# Design review: an antibody Fv against an IPExxxVDY family protein

The target is an IPExxxVDY family protein from a Flavobacteriales bacterium. Its site combines a helical face, bearing aromatic and acidic side chains, with neighbouring loops.

Target sequence: MYTLPLKKYKSLQLEADIELDIITIHAQIPPHFMAWCLDDTFSSIFVRQPELFSVSLPKDTESNHVEYYWNDVELSGQMWLIENKGDKGFLYAPKPRPDFWILMKNMEERVELENWIKKIQSISTVQTAYIFPKSKHGKLFWLKALSHL

Starting Fv: VH: DVQLQESGPSLVKPSQTLSLTCSVTGDTISNKAWSWIRKFPGNRLEYMGYVISSARLYYNPSLKSRISITRDTSKNQYYLDLNSVTTEDTATYYCANILRNYWGQGTLVTVSA VL: DIVLTQSPATLSVTPGNSVSLSCRASQSVNKLLHWYQQKSHESPRLLIKYASTLESGIPSRFRGRGRGTRFRLSINSVETEDFGMYFCQQLYSEPYTFGGGTKLEIK

Structure prediction before any mutation:
């Protein structure tokens, strides 16, 4: 068993806590095209999930969002690509609103997140991308609803 | 330099299967989208579909169940199979990667008795 | 399917003059539209990607503009090498359809 170096990776957490690295993307493109661009850039295989990602928004509104998933068996890592806008609202409503979320779990052979951001920002249809701060992960009530967790 | 080259028969009889190969040199085909596009007489272009992997592919509904696009990463090739062809399938066939702007030279396939 | 309507079907121009080609989409494709030139017996040559970005190696006399449903390709001071077919392609929704083309020919 090999543990991750501490640099860009977080300490392993108990099963009661979710420890993710989170990237937001600003790009006015459809989800399948975003997945295309990411696959081309990172040699990933983001697969559209047959069921939409369903979350309860305020005022008892259930919203359905497009979700892609990649299980990188070589690295034992998982990644999700989720559309921020759903049929009834946004996963994250405050402006500036991202268009997409990338969520990463157990990325043991990580390229630094800074390198990932640079590569995403170099995609011609992407306006920008940011690391979403760990201190704000608690504001993402919908993280517990991720598939395959 | 990246090169794409179509190969296969130039003449196919109606009801047979049209099978084409795209050979890619200068880049690996793994986890990139590889397309087939055809141009009919009269300059009409049709997007046929793509393959990325067995889990990520797309076929134009206009081709119904007749089309299959597959790949062989060990040979760095991907393939088009079009079943039950008719004379209306006569066209120049191109392999392409649209995001990377890679195009083959095209190969004319004539379907006639 | 998103239909792309190109106009005019044929455009006759004297070399040295400027022209503008139109591509109209049946629904918004945002900026996900490419412009190609195709000469006889050649593969399509990408000129403009994502509505307005000039492809590397393409002369600056080519310019694209538009967003949504209306797009234009302009050619300033047409040269003899510019004659041929021009196609738009949308990348917003599968299938990634092409327009019917505009033939640019010598007047």
């Amino acid at each position: 068993m090999y543990t991750l170096p501490l640099k860009k990776y977080k300490s392993l957490q108990l099963e009661a806590d979710i420890e993710l690295d989170i990237i937001t993307i600003h790009a006015q493109i459809p989800p399948h095209f975003m997945a295309w661009c990411l696959d081309d850039t990172f040699s990933s295989i983001f697969v559209r999930q047959p069921e939409l990602f369903s979350v309860s928004l305020p005022k008892d509104t259930e919203s359905n969002h497009v979700e892609y998933y990649w299980n990188d068996v070589e690295l034992s890592g998982q990644m999700w690509l989720i559309e921020n806008k759903g049929d009834k609202g946004f996963l994250y409503a405050p402006k500036p609103r991202p268009d997409f979320w990338i969520l990463m779990k157990n990325m043991e052979e990580r390229v630094e997140l800074e390198n990932w951001i640079k590569k995403i920002q170099s995609i011609s249809t992407v306006q920008t991308a940011y690391i979403f701060p760990k201190s704000k992960h608690g504001k993402l009530f919908w993280l517990k609803a991720l598939s395959h967790l | 330099d990246v090169q794409l080259q179509e190969s296969g028969p130039s003449l196919v009889k109606p009801s047979q299967t049209l099978s084409l190969t795209c050979s890619v040199t200068g880049d690996t085909i793994s986890n990139k989208a590889w397309s087939w596009i055809r141009k009919f007489p009269g300059n009409r272009l049709e997007y046929m579909g793509y393959v990325i992997s067995s889990a990520r592919l797309y076929y134009n509904p206009s081709l119904k169940s007749r089309i299959s696009i597959t790949r062989d990463t060990s040979k760095n090739q991907y393939y088009l199979d079009l079943n039950s062809v008719t004379t209306e399938d006569t066209a120049t066939y191109y392999c392409a990667n649209i995001l990377r702007n890679y195009w083959g030279q095209g190969t004319l396939v004539t379907v006639s008795a | 399917d998103i239909v792309l309507t190109q106009s005019p079907a044929t455009l006759s121009v004297t070399p040295g003059n400027s022209v503008s080609l139109s591509c109209r989409a049946s629904q918004s494709v945002n900026k996900l539209l490419h412009w190609y030139q195709q000469k006889s017996h050649e593969s399509p040559r990408l000129l403009i990607k994502y509505a307005s970005t000039l492809e590397s190696g393409i002369p600056s006399r080519f310019r694209g503009r538009g967003r949504g449903t209306r797009f234009r390709l302009s050619i300033n001071s047409v040269e003899t090498e510019d004659f041929g077919m021009y196609f738009c392609q949308q990348l917003y929704s599968e299938p990634y359809t092409f327009g019917g083309g505009t033939k640019l020919e010598i007047k």

All structures and binding effects described here are computed, and none has been measured. HC and LC mark the binder's heavy and light chains, numbered sequentially rather than by an antibody scheme.

The target's helical face includes His32, Phe33, Trp36, Cys37, Asp39 and Asp40. Its loops contribute Gln28 to Pro30, Ser43 to Val47, Ser124 and Thr125. Each variant is built on and compared with the reference, meaning the best design so far.

1. LC Pro95→Asn replaces a CDR-L3 residue with no steady target contact. In the model, it appears to boost binding, and the variant becomes the reference. The asparagine makes no steady contact either, but LC Glu94 and LC Tyr96 now pack against target His32, and HC Ala55 meets target Val47. Removing the rigid proline may let the loop settle closer.

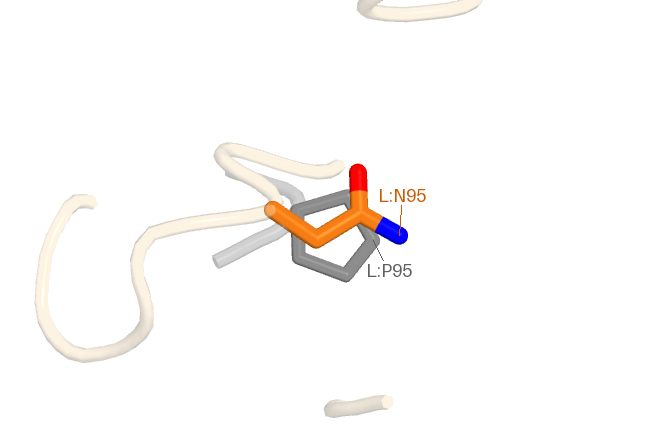
LC Pro95→Asn, with the old side chain gray and the new one orange; target residues, blue in close-ups, are too distant to appear here. In every panel, a dashed line is a polar contact in that particular model; a bond that most other predictions lack is treated as absent in the text.

2. LC Leu91→Val shortens a CDR-L3 side chain resting on target Phe33. This variant is dropped, as it is predicted to bind worse. Valine still reaches the ring, but LC Leu32 loses its own contact with it. The longer leucine probably helps organize the hydrophobic packing there.

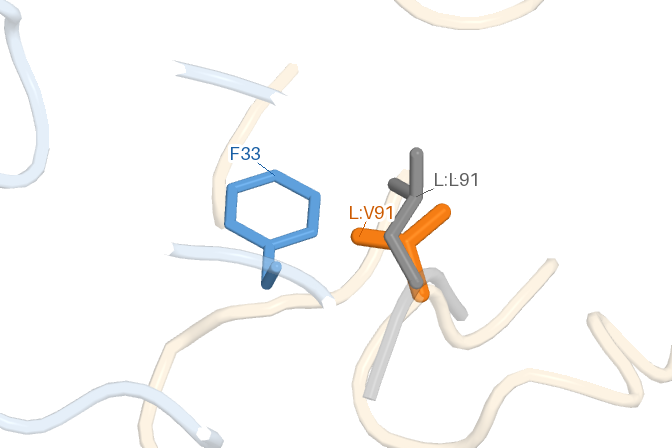
LC Leu91→Val beside target Phe33.

3. LC Leu32→Val alters a CDR-L1 residue lying against target Ile29, Pro30 and Phe33. Predicted engagement of the target wanes sharply, so the reference stands. The complex cannot be modelled reliably, leaving the new contacts unknown. Valine may be too short to span this nonpolar patch.

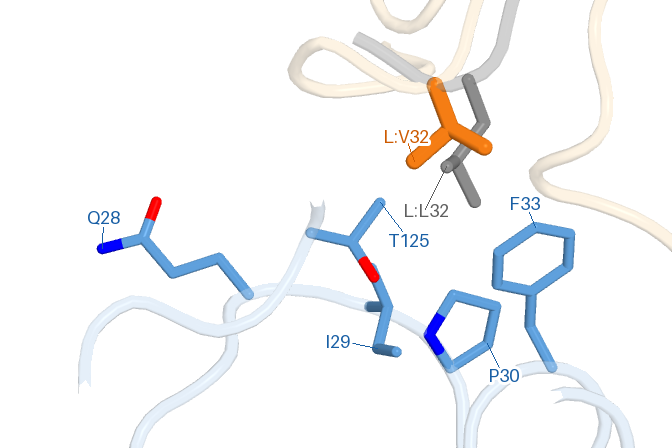
LC Leu32→Val with target Gln28, Ile29, Pro30, Phe33 and Thr125.

4. LC Glu94→Phe puts an aromatic ring in CDR-L3, where glutamate leans on target His32. With it, the binder is expected to bind far less avidly, and glutamate stays. No dependable binding arrangement emerges. A bulky nonpolar ring may suit the histidine's surroundings less well than a flexible, charged side chain.

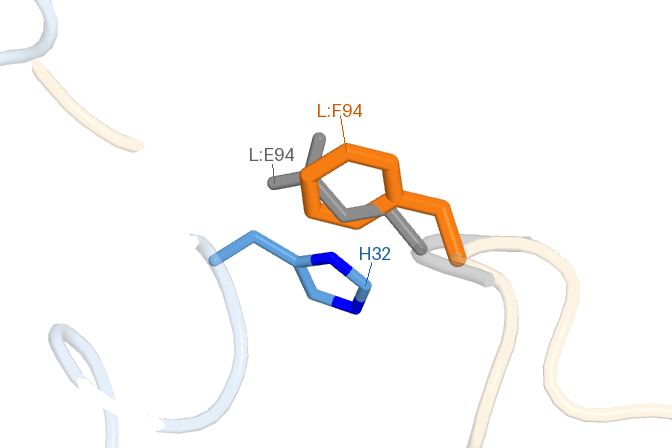
LC Glu94→Phe beside target His32.

5. HC Ile52→Thr and HC Leu99→Arg come together. The CDR-H2 isoleucine only grazes target Asp39, while the CDR-H3 leucine covers target Phe33, Trp36 and Asp40. The pair severely compromises predicted affinity and is discarded. The Fv has no trustworthy placement. Burying a charge against two aromatic rings is a plausible cause, but neither replacement is tested alone.

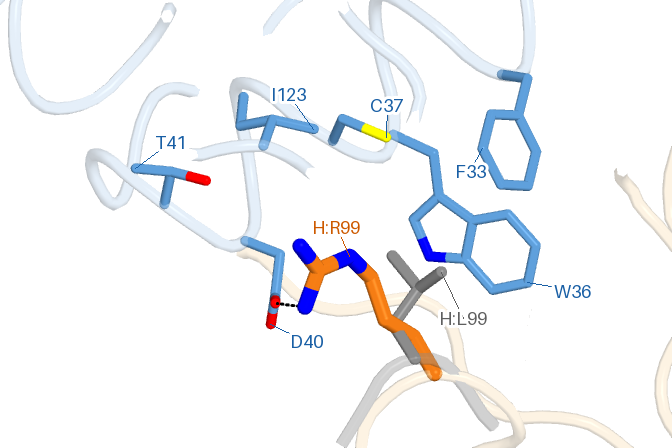
HC Leu99→Arg among target residues including Phe33, Trp36, Cys37 and Asp40.

6. LC Ser93→Thr adds a methyl group to a CDR-L3 residue that just brushes target His32. By the computation, it appears to be neutral, and the reference keeps serine. Threonine's contact is equally marginal, so the methyl probably finds little to bury.

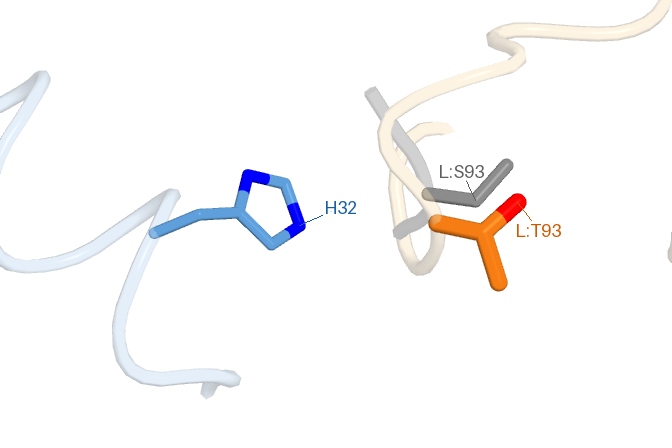
LC Ser93→Thr near target His32.

7. HC Ala55→Leu enlarges a CDR-H2 residue touching target Val47. The variant brings no clear gain or loss in predicted binding and is not adopted. Leucine meets the same valine and nothing new, suggesting a peripheral position where extra bulk adds little.

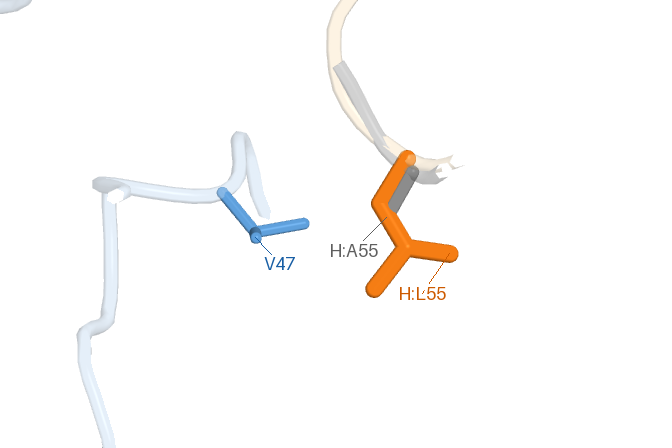
HC Ala55→Leu beside target Val47.

8. HC Leu99→Met changes the CDR-H3 residue seated on target Phe33, Trp36 and Asp40. Modelled engagement persists essentially unchanged, and leucine remains. Methionine keeps those partners and adds target Cys37, while HC Ile98 reaches target Trp36. A flexible hydrophobic chain seems to fit this surface, although the added contacts bring no evident benefit.

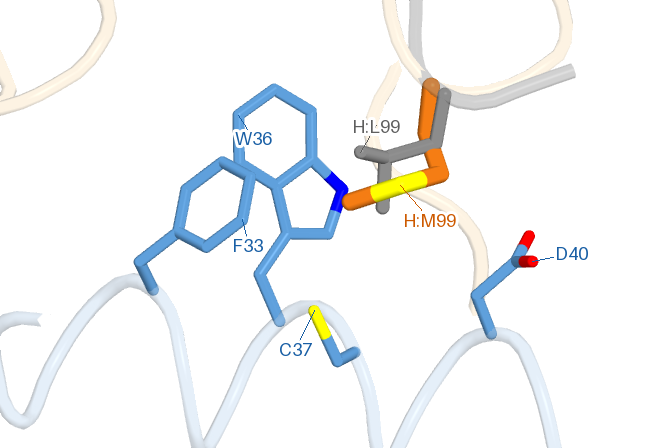
HC Leu99→Met with target Phe33, Trp36, Cys37 and Asp40.

9. HC Arg56→Tyr is paired with LC Tyr50→Gln. The CDR-H2 arginine forms a salt bridge with target Asp39 and a hydrogen bond to the backbone of target Phe46. The CDR-L2 tyrosine lies against target Phe33, Ser124 and Thr125. With both replacements, the binder is predicted to bind far less avidly, and neither is kept. No reliable complex is obtained. Losing the aromatic packing, losing the salt bridge or introducing a ring in CDR-H2 could each contribute.

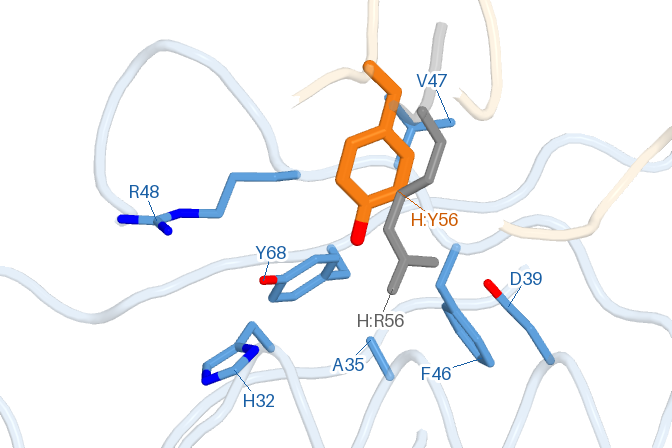
HC Arg56→Tyr with target residues including Asp39, Phe46, Val47 and Arg48.

10. HC Arg56→Gln alone neutralizes the side chain bonded to target Asp39 and Phe46. The replacement spares predicted affinity, and the reference is unchanged. Glutamine instead hydrogen-bonds to the backbone of target Arg48, and HC Ala55 leaves target Val47. The salt bridge thus looks dispensable. That casts suspicion on LC Tyr50→Gln in variant 9, without clearing HC Arg56→Tyr.

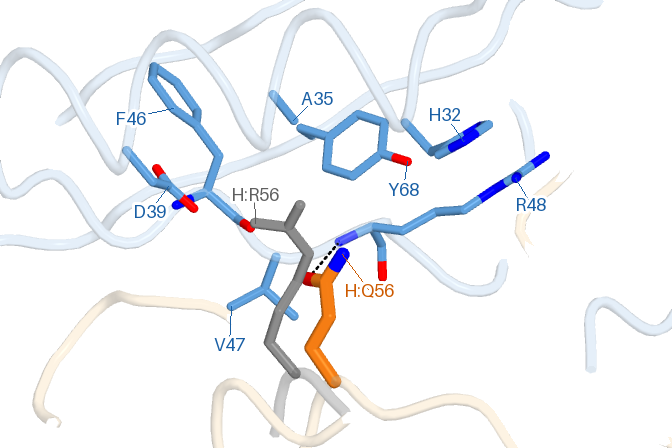
HC Arg56→Gln with target residues including Asp39, Phe46, Val47 and Arg48.

11. HC Ile52→Phe accompanies LC Tyr92→Trp. The isoleucine skims target Asp39, while the CDR-L3 tyrosine rests on target Pro30 and hydrogen-bonds through its backbone to target His32. In the model, the pair appears to boost binding and enters the reference. Phenylalanine packs against target Asp39, and tryptophan spans target Ile29 and Pro30. HC Ala55 loses target Val47, and LC Asn30 loses its bond to the backbone of target Gln28. Broader aromatic surfaces may outweigh these losses, though the credit cannot be divided.

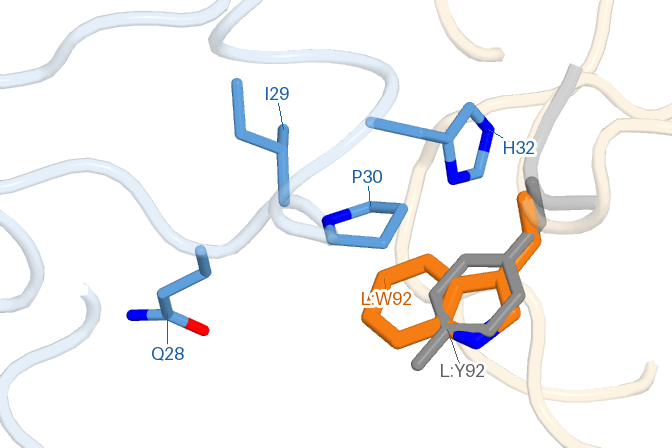
LC Tyr92→Trp with target Gln28, Ile29, Pro30 and His32.

12. HC Arg100→Tyr replaces the CDR-H3 residue that packs against target Asp40 and forms a salt bridge with it. This variant is dropped for weaker predicted binding. Tyrosine still touches the aspartate and hydrogen-bonds to it, but HC Leu99 loses that partner, while HC Ala55 regains target Val47. A neutral hydroxyl seems an incomplete substitute for a positive charge here.

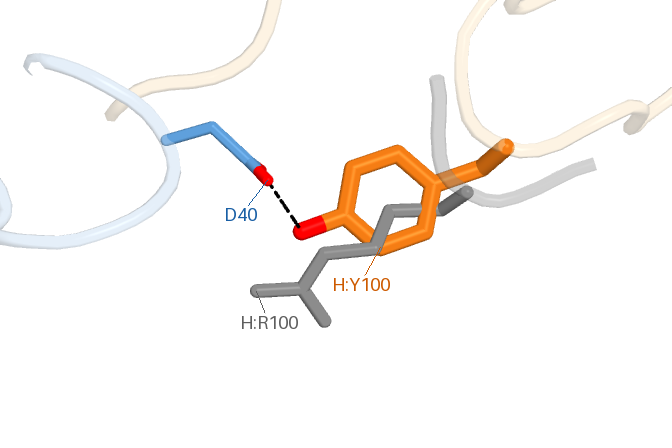
HC Arg100→Tyr beside target Asp40.

13. LC Tyr96→Pro removes a CDR-L3 aromatic ring touching target His32 and Trp36. Computed engagement intensifies, making this the reference. Proline has no lasting contact with the target, so the contacts do not explain the gain. It may stabilize a useful loop shape.

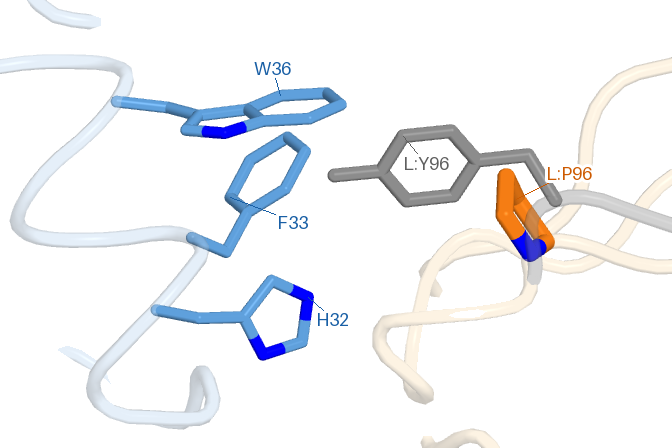
LC Tyr96→Pro with target His32, Phe33 and Trp36.

14. HC Asn31→Ser trims a CDR-H1 residue sitting against target Ser43. With serine, the binder is expected to bind more avidly, and the replacement is carried forward. Serine keeps that contact, HC Arg100 gains a hydrogen bond to the backbone of target Asp40, and LC Tyr50 picks up target Ser124. Meanwhile, HC Phe52 leaves target Asp39 and LC Leu32 leaves target Pro30. The smaller side chain may allow the Fv to reseat.

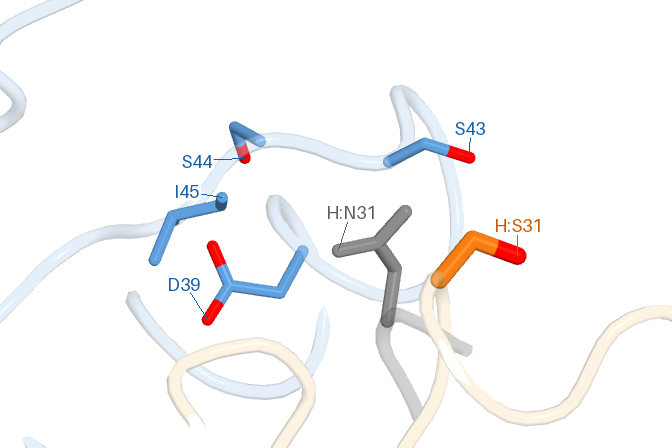
HC Asn31→Ser with target Asp39, Ser43, Ser44 and Ile45.

15. HC Leu99→Tyr is combined with LC Glu94→Pro. The leucine contacts target Phe33, Trp36 and Asp40, and the glutamate contacts target His32. These replacements greatly compromise predicted affinity, so the reference holds. The variant cannot be placed with confidence. Tyrosine may crowd the helical face, or proline may distort CDR-L3, and the two effects cannot be separated.

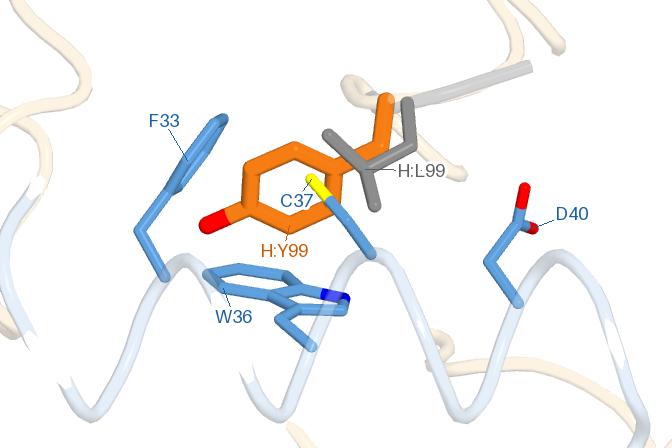
HC Leu99→Tyr, overlaid on the reference's pose, with target Phe33, Trp36, Cys37 and Asp40.

The best design is variant 14, carrying HC Asn31→Ser, HC Ile52→Phe, LC Tyr92→Trp, LC Pro95→Asn and LC Tyr96→Pro. It is predicted to bind far better than the starting Fv, with a confidently modelled interface.

Final Fv: VH: DVQLQESGPSLVKPSQTLSLTCSVTGDTISSKAWSWIRKFPGNRLEYMGYVFSSARLYYNPSLKSRISITRDTSKNQYYLDLNSVTTEDTATYYCANILRNYWGQGTLVTVSA VL: DIVLTQSPATLSVTPGNSVSLSCRASQSVNKLLHWYQQKSHESPRLLIKYASTLESGIPSRFRGRGRGTRFRLSINSVETEDFGMYFCQQLWSENPTFGGGTKLEIK

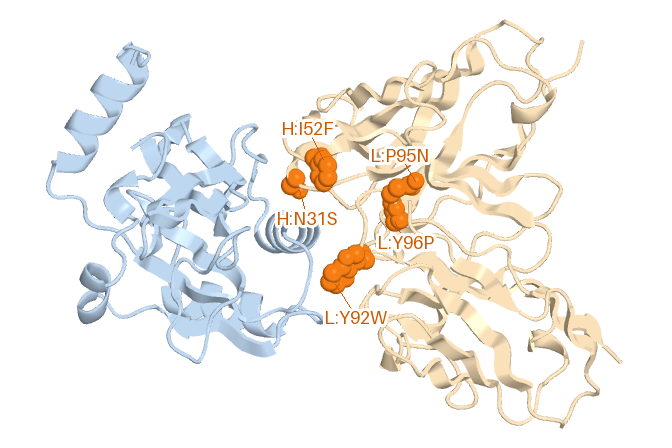
The final complex, with the target pale blue, the binder pale orange and side chains that differ from the start as orange spheres.

The predictions favor hydrophobic cover over target Phe33 and Trp36. LC Leu32, LC Tyr50 and LC Leu91 surround the former, HC Ala33, HC Tyr50 and HC Phe52 meet the latter, and HC Leu99 bridges both, with methionine an acceptable substitute. Around this core, they favor a positive HC Arg100 against target Asp40, a small HC Ser31 beside target Ser43, and LC Glu94 at target His32. LC Trp92, over target Ile29 and Pro30, is favored jointly with HC Phe52. LC Asn95 and LC Pro96 seem to help indirectly, perhaps through loop shape.

The predictions argue against shortening LC Leu32 or LC Leu91 to valine, and against the aromatic replacements tried for LC Glu94 and HC Arg100. Arginine or tyrosine for HC Leu99, glutamine for LC Tyr50 and proline for LC Glu94 also warrant caution, though each is seen only in a pair. HC Ala55, HC Arg56 and LC Ser93 offer some latitude, accepting leucine, glutamine and threonine respectively with little predicted effect.